Researcher: The target is a translation elongation factor IF5A C-terminal domain-containing protein from Tylenchina.

Target sequence: MDVPVVKRKEYQLLSINDDSYVSLMDLDTCETKDDLKLPEGQLGDEIKQAFEKDESSISLAVVAACGEEAILGWKTMTK

Starting nanobody, numbered sequentially like the target: QVQLQESGGGLVQAGGSLRLSCVASGRDASMDYTVWFRQAPGKERKFVAAIYRRRTSYAESVKGRFTISRDNAKNTVHLQMNSLKPEDTAVYYCHSYRLRYREHYWGKGTQVTVSS

This is the structural model for those sequences.
């Protein structure tokens, strides 16, 4: 039986769109990713509030496992 | 159709400065999230700087030396590059992501060469 592989990667949050999809950038590869939605509930609210302050760049932690991806955390990126 | 055009590249001695510009043109042209990348010969393309509204981000290797800015009146994003080093030699590409249309656009690149 295969052991599920869990991958964790951080992306810079570029935008939050009207339908709650986010646009992300992988600063290591320069590729953009825009197929995830902002999480529902408190986590999503925190990300949105932090992003809307327009004070600091926001990094999101994306975890991938078993063909699924989810935003599970965030932090500000200090200058 | 939106087109991005970079300018301002060239040859400069180490310690010098260059100012790159990226201009969006075309029907309903806009620059929402805009990123500068660079690619040295034989190497992978690397992030340099990004701007959206008042948020900026910089690669560690350019912090304190490069400044990204936006001129909304001219639909232009600039990259001011100071204290240039030979390691900054690369083709610099402008990328813009248009939020309303979820479209990605790339410029053709502009060569920056820093001699010692």
């Amino acid at each position: 039986m295969d052991v599920p592989v869990v991958k964790r990667k951080e992306y810079q949050l570029l935008s939050i769109n009207d339908d709650s999809y986010v646009s992300l950038m992988d600063l290591d590869t320069c590729e953009t990713k825009d197929d995830l939605k902002l999480p529902e509930g408190q986590l999503g609210d925190e990300i949105k509030q932090a992003f809307e302050k327009d004070e600091s760049s926001i990094s999101l932690a994306v975890v991938a496992a078993c063909g699924e991806e989810a935003i599970l955390g965030w932090k500000t990126m200090t200058k | 159709q939106v087109q991005l055009q970079e300018s301002g590249g060239g040859l400069v001695q180490a310690g010098g400065s260059l100012r790159l510009s990226c201009v969006a043109s075309g029907r309903d042209a806009s620059m929402d999230y805009t990123v500068w990348f660079r690619q040295a010969p034989g190497k992978e393309r690397k992030f340099v700087a990004a701007i959206y509204r008042r948020r900026t981000s910089y690669a560690e290797s350019v912090k304190g030396r490069f400044t990204i800015s936006r001129d909304n009146a001219k639909n232009t994003v600039h990259l001011q590059m100071n204290s240039l080093k030979p390691e900054d030699t690369a083709v610099y590409y402008c990328h813009s992501y248009r939020l309303r249309y979820r479209e990605h656009y790339w410029g053709k690149g502009t060569q920056v060469t820093v001699s010692s």

Modeller: All structures and binding effects here are computed, not observed.

Researcher: Is binding better after R55M, in the binder's CDR2, or not?

Modeller: Not. It's predicted to be worse. Methionine removes a positive charge, but neither this design nor the starting one has a reliable pose, so contacts can't explain the decline.

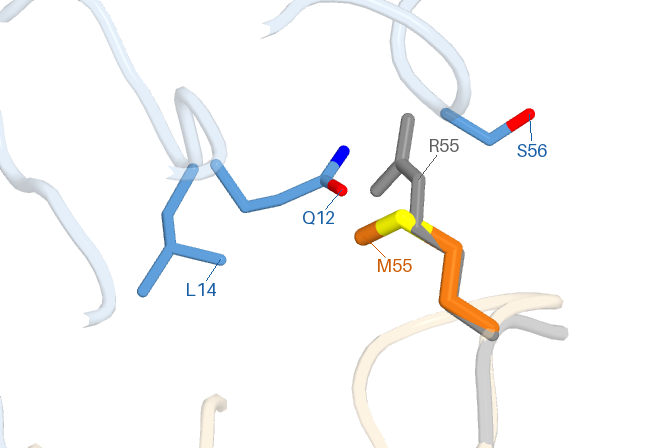
R55M near target Gln12, Leu14 and Ser56, with the old binder laid onto the new pose; close-ups show old side chains gray, new ones orange and target residues blue. Here and below, any dashes link polar atoms that lie close in one sampled model; the text follows the consensus of the predictions, so the two can differ.

Researcher: Is binding lost with H104R, in CDR3?

Modeller: Yes, predicted binding declines. Arginine is longer than histidine and reliably charged, but the binder's placement stays uncertain with either.

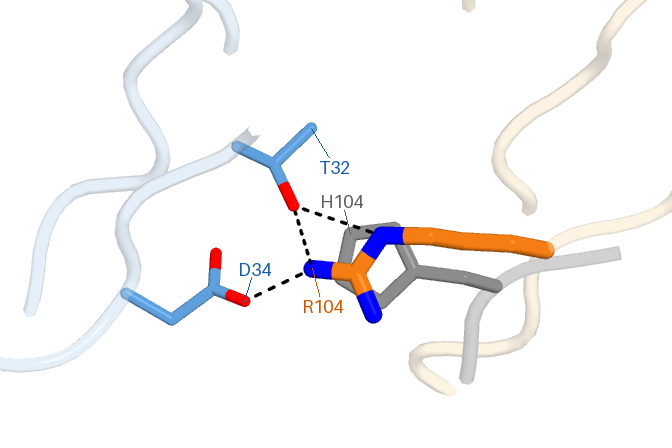
H104R with target Thr32 and Asp34.

Researcher: Characterise the binding outcome of R55N.

Modeller: Impaired binding, as modelled. A short, neutral amide replaces arginine, and there is still no dependable pose to interpret.

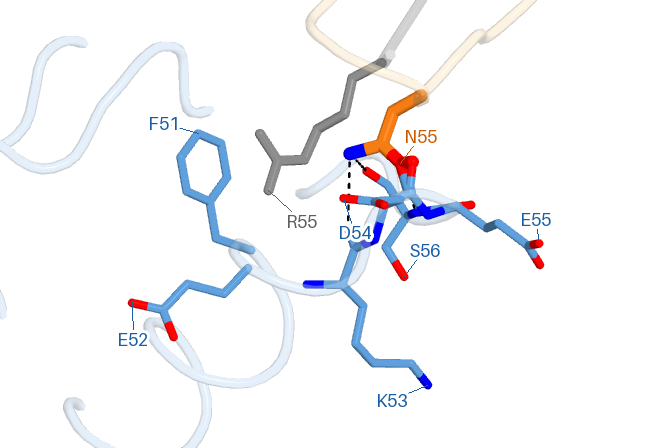
R55N with target Phe51 through Ser56.

Researcher: Is R55H a neutral change as far as binding goes?

Modeller: No, it's predicted to be detrimental, and the pose remains unresolved. Like methionine and asparagine, histidine lacks arginine's full charge and reach, which may matter here.

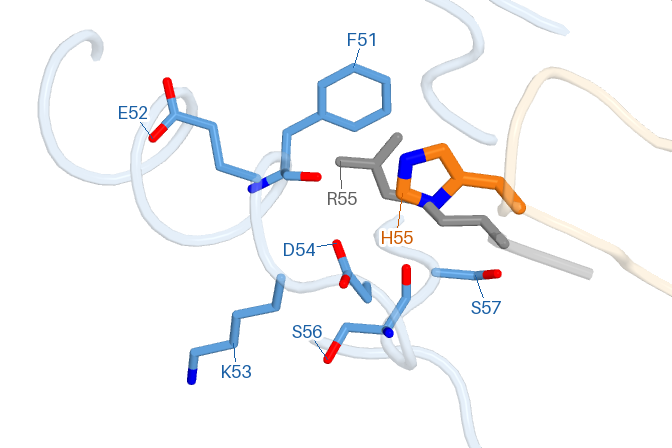
R55H with target residues including Phe51, Asp54 and Ser56.

Researcher: Is binding better after R53H, also in CDR2?

Modeller: Not better; it's about unchanged in the prediction. Neither version docks convincingly, so this says little about the position. The starting design remains the incumbent.

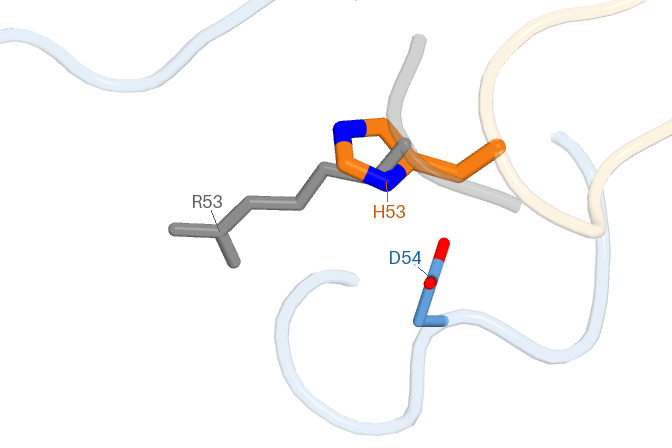
R53H with target Asp54.

Researcher: Is binding lost with Y33E, in CDR1?

Modeller: No, the prediction shows a gain, and a credible pose emerges. Binder Glu33 rests against target Leu14 and Ser15 and hydrogen-bonds to Ser15 and Ser23. A carboxylate can accept bonds from both hydroxyls, so it probably suits this strand surface better than a bulky ring. This design becomes the incumbent.

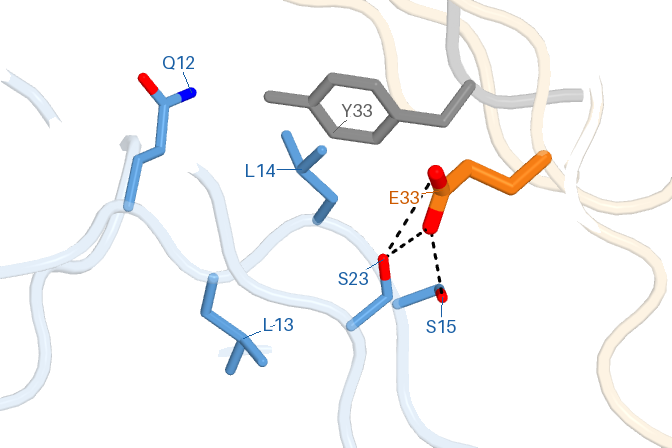
Y33E with target residues including Leu14, Ser15 and Ser23.

Researcher: Characterise the binding outcome of Y52R, in CDR2.

Modeller: Severely impaired binding is predicted. Binder Tyr52 lies against target Ser15 and Phe51 and hydrogen-bonds to the Ile16 backbone. With arginine, the pose becomes unreliable. A flexible, charged chain presumably can't replace that pairing of ring and hydroxyl.

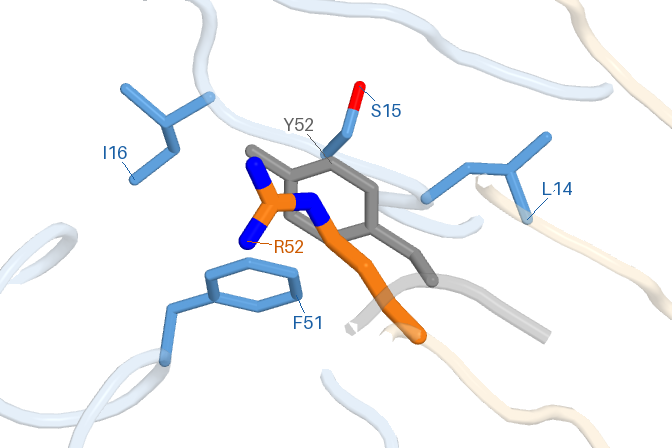
Y52R with target Leu14, Ser15, Ile16 and Phe51.

Researcher: Is H104N neutral for binding?

Modeller: No, it's computed to be highly detrimental. In the incumbent, binder His104 hydrogen-bonds to target Asp34; with asparagine, no clear pose survives. Asparagine can donate hydrogen bonds too, but may fall short of this partner.

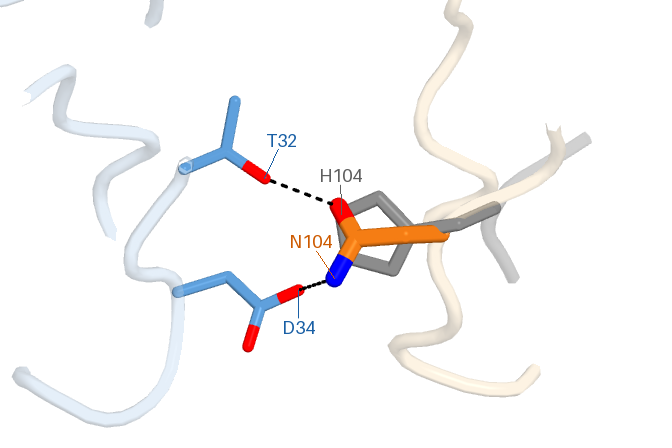
H104N with target Thr32 and Asp34.

Researcher: Is binding better after Y52W, or not?

Modeller: Not. It's expected to be far worse, with no trustworthy placement. Tryptophan is aromatic, but larger and without tyrosine's hydroxyl. I infer that the site between target Ser15, Ile16 and Phe51 needs a particular shape and donor position.

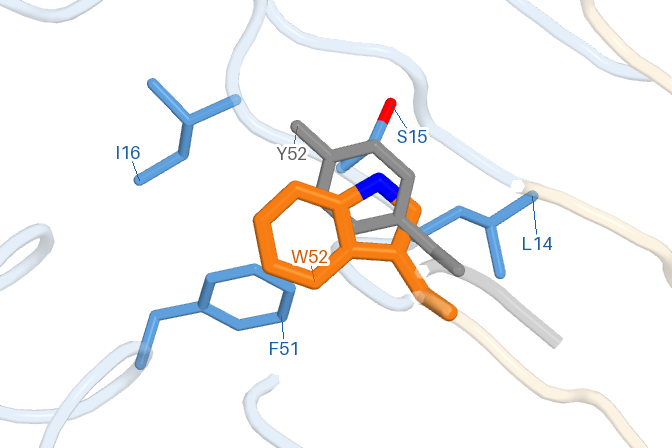
Y52W with target Leu14, Ser15, Ile16 and Phe51.

Researcher: Is binding lost with Y97H, in CDR3?

Modeller: No, predicted binding improves. Binder Tyr97 simply rests against target Ser23 and Asp34, whereas histidine keeps those contacts and hydrogen-bonds to both. The smaller ring, able to donate and accept, seems to suit these polar neighbours.

Elsewhere, binder Arg55 gains a salt bridge to target Asp54. Binder Leu99 gains contact with target Val22 and Ser23, though it gives up a backbone hydrogen bond to Asn17. The new incumbent carries Y33E and Y97H.

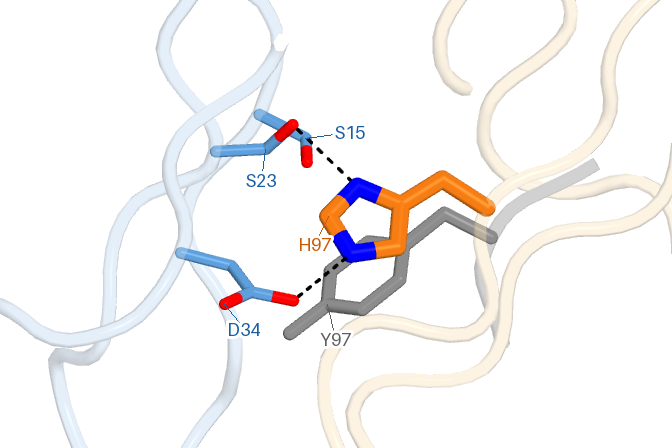
Y97H with target Ser15, Ser23 and Asp34.

Researcher: Characterise the binding outcome of Y52R on this incumbent.

Modeller: Again, heavily impaired binding in the model. Binder Tyr52 still touches target Ser15 and Phe51 and bonds to the Ile16 backbone, and arginine again leaves the pose undefined. His97 apparently can't compensate.

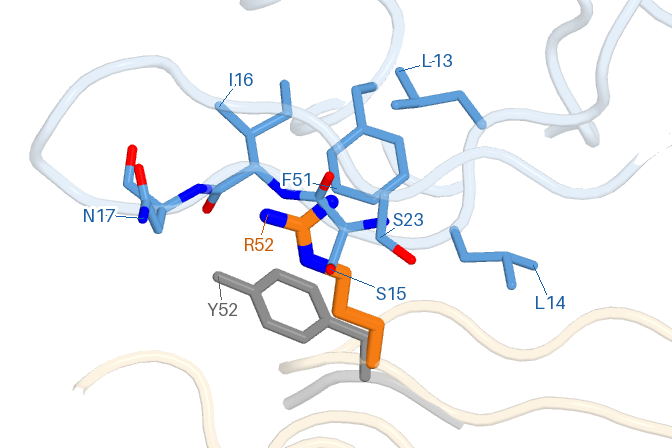
Y52R laid onto the earlier design's pose, with target residues including Ser15, Ile16 and Phe51.

Researcher: Is R53I a neutral change?

Modeller: No, it's predicted to be very damaging, and the docking becomes uncertain. Binder Arg53 has no consistent target contact, so contacts don't explain this. A branched, hydrophobic residue might disturb CDR2, but that is conjecture.

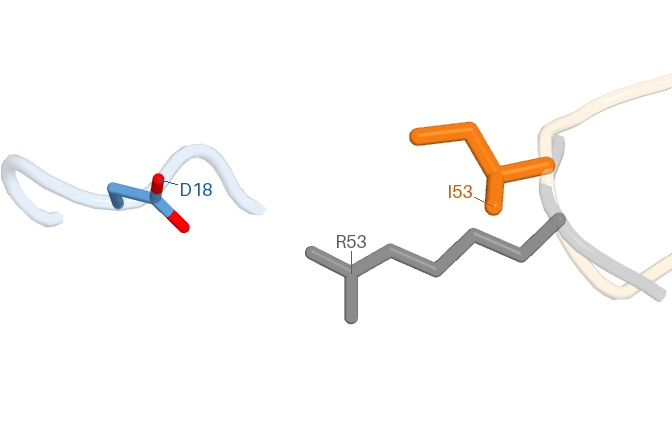
R53I with target Asp18.

Researcher: Is binding better after L99P, in CDR3?

Modeller: No, it's modelled as much worse. Binder Leu99 nestles against target Ile16, Asn17, Tyr21, Val22, Ser23 and Asp34. With proline, there is no convincing pose. Proline is shorter and restricts the backbone, so it could both vacate that patch and bend the loop.

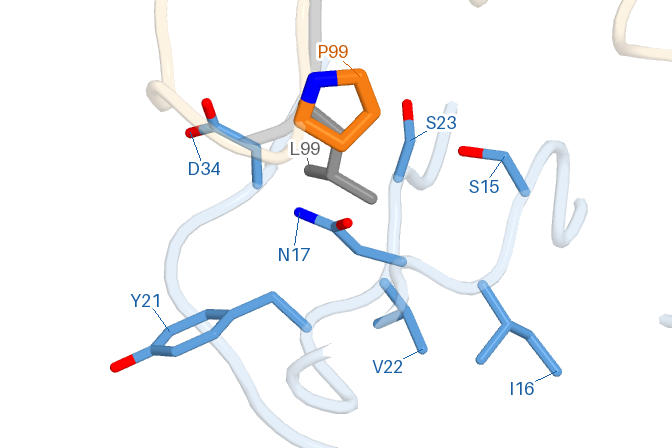
L99P with target residues including Ile16, Asn17, Tyr21, Val22, Ser23 and Asp34.

Researcher: Is binding lost with H104Y?

Modeller: Yes, predicted binding falls sharply. Binder His104 now touches target Thr32 as well as bonding to Asp34, and tyrosine leaves the placement in doubt. Since both smaller and larger replacements fare badly, histidine's size and donor geometry probably matter together.

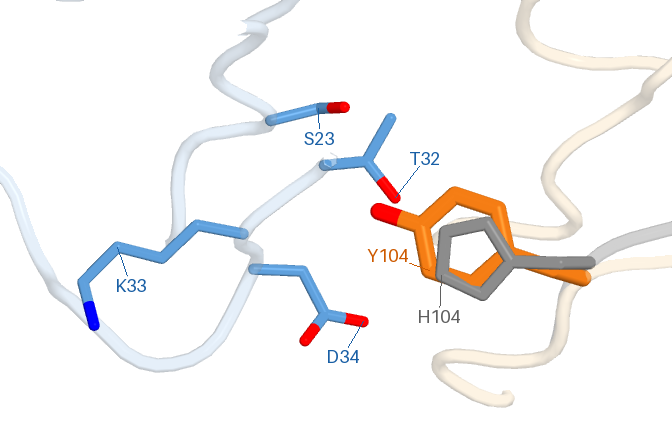
H104Y with target Ser23, Thr32, Lys33 and Asp34.

Researcher: Characterise the binding outcome of R54T, in CDR2.

Modeller: Improved binding, by prediction. Binder residue 54 only grazes target Asp54, whether it is arginine or threonine, so contacts don't account for the gain. Shortening one of three consecutive arginines might ease crowding or repulsion in the loop. R54T joins Y33E and Y97H in the incumbent.

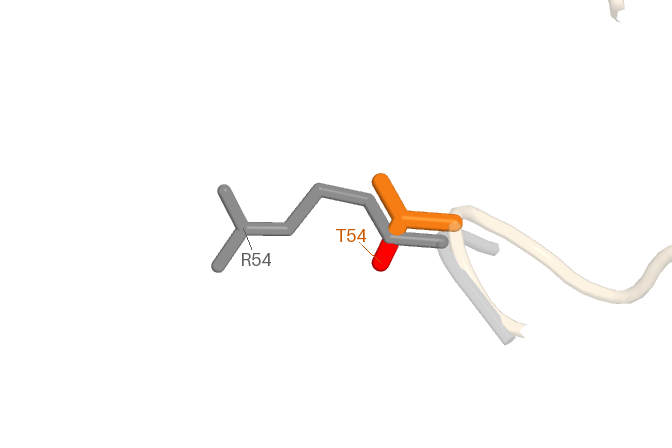
R54T, with no target residue close enough to be drawn.

Researcher: Is E33Y, which restores the original residue, neutral for binding?

Modeller: No, it's computed to be strongly detrimental. Binder Glu33 touches target Leu14 and bonds to Ser15 and Ser23, and with tyrosine the pose is unreliable once more. Even with His97 and Thr54 present, the interface seems to depend on that carboxylate.

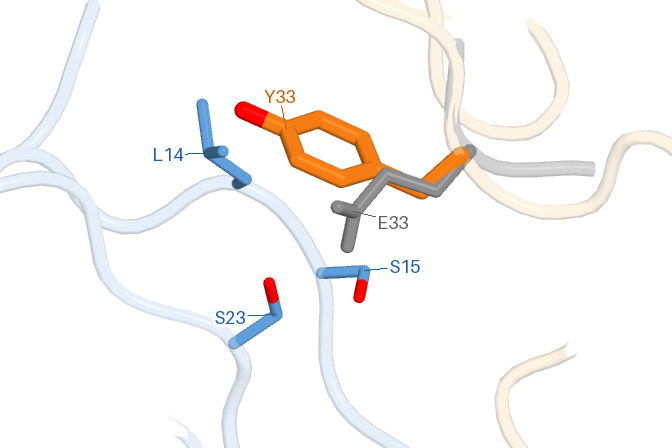
E33Y laid onto the earlier design's pose, with target Leu14, Ser15 and Ser23.

Researcher: Is binding better after R55M on this incumbent, or not?

Modeller: Not. It's predicted to be worse. Binder Arg55 lies against target Phe51 and Asp54, forms a salt bridge with Asp54, and hydrogen-bonds to the backbone of Phe51 and Ser56. Methionine touches Phe51 and Glu52 but makes none of those polar links.

Binder Glu33 gains packing with target Ser15, but His97 loses its packing with Ser23, and His104 its bond to Asp34. Arginine's charged tip probably helps seat the whole binder, which would also fit the earlier results with asparagine and histidine.

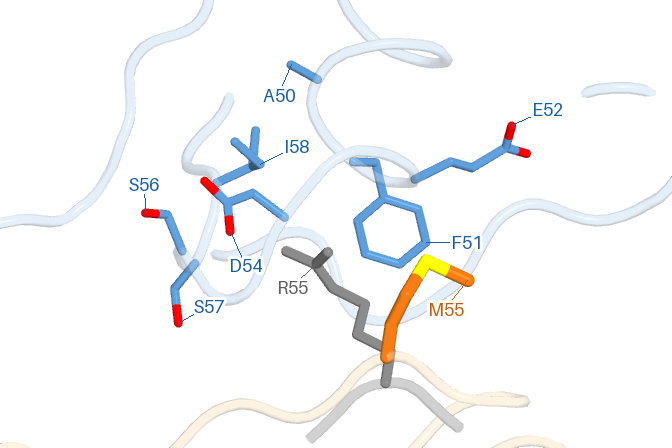
R55M with target residues including Phe51, Glu52, Asp54 and Ser56.

Researcher: Is binding lost with H97M?

Modeller: Yes, the modelled decline is large. Binder His97 touches and hydrogen-bonds to target Ser23 and Asp34, whereas methionine merely brushes Asn17. Binder Leu99 also loses contact with target Val22 and Ser23, and framework Lys63 its packing with Lys79.

New packing of binder Glu33 with target Ser15, and of Arg102 with Tyr21, doesn't make up for this. Taken with the tyrosine result, it suggests that position 97 needs well-placed polar atoms as well as bulk.

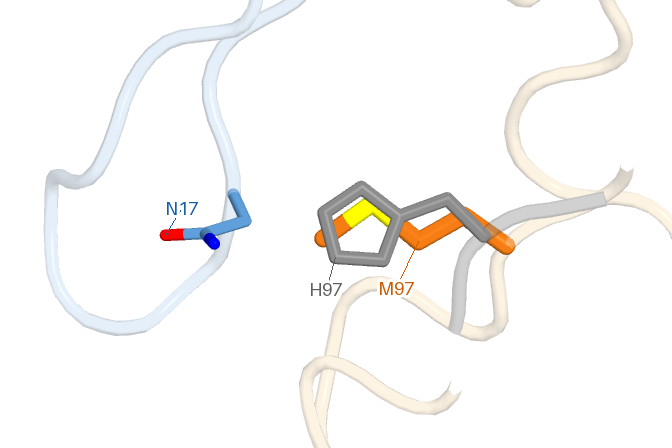
H97M near target Asn17, with the old binder laid onto the new pose.

Researcher: Which design is best overall?

Modeller: The one with Y33E, R54T and Y97H. It is predicted to bind far better than the starting design, with moderate confidence in the interface.

Final sequence: QVQLQESGGGLVQAGGSLRLSCVASGRDASMDETVWFRQAPGKERKFVAAIYRTRTSYAESVKGRFTISRDNAKNTVHLQMNSLKPEDTAVYYCHSHRLRYREHYWGKGTQVTVSS

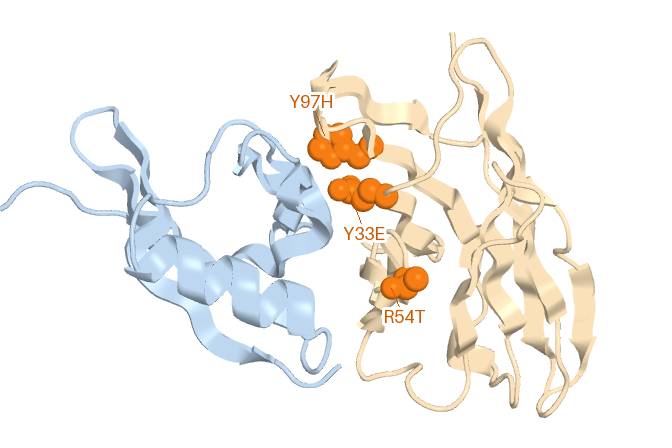
The final complex, with the target pale blue, the binder pale orange and side chains that differ from the start as orange spheres.

Researcher: What does this target want from a binder?

Modeller: The predictions favor precise hydrogen bonding to its polar strand surface. That means glutamate at binder position 33 for target Ser15 and Ser23, histidine at 97 for Ser23 and Asp34, and histidine at 104 for Asp34. Leucine at 99 supplies packing around target Tyr21 and Val22.

Near target Phe51, they favor tyrosine at binder position 52, which also bonds to the Ile16 backbone, and arginine at 55, which pairs with Asp54. Threonine is preferred to arginine at binder position 54, for unclear reasons.

Other contacts are untested by substitution. Binder framework Phe37 and Phe47 cover target Met25, Ser57 bonds to target Gln12, and Arg102 meets target Asp34 and Asp35. Binder Thr56 and Lys63 hold the target's C-terminal end.

The predictions argue against tyrosine at binder position 33, methionine at 97, proline at 99 and uncharged replacements at 55. They also disfavor changing Tyr52 or His104, even for another aromatic residue, and placing isoleucine at 53, although that position makes no lasting contact.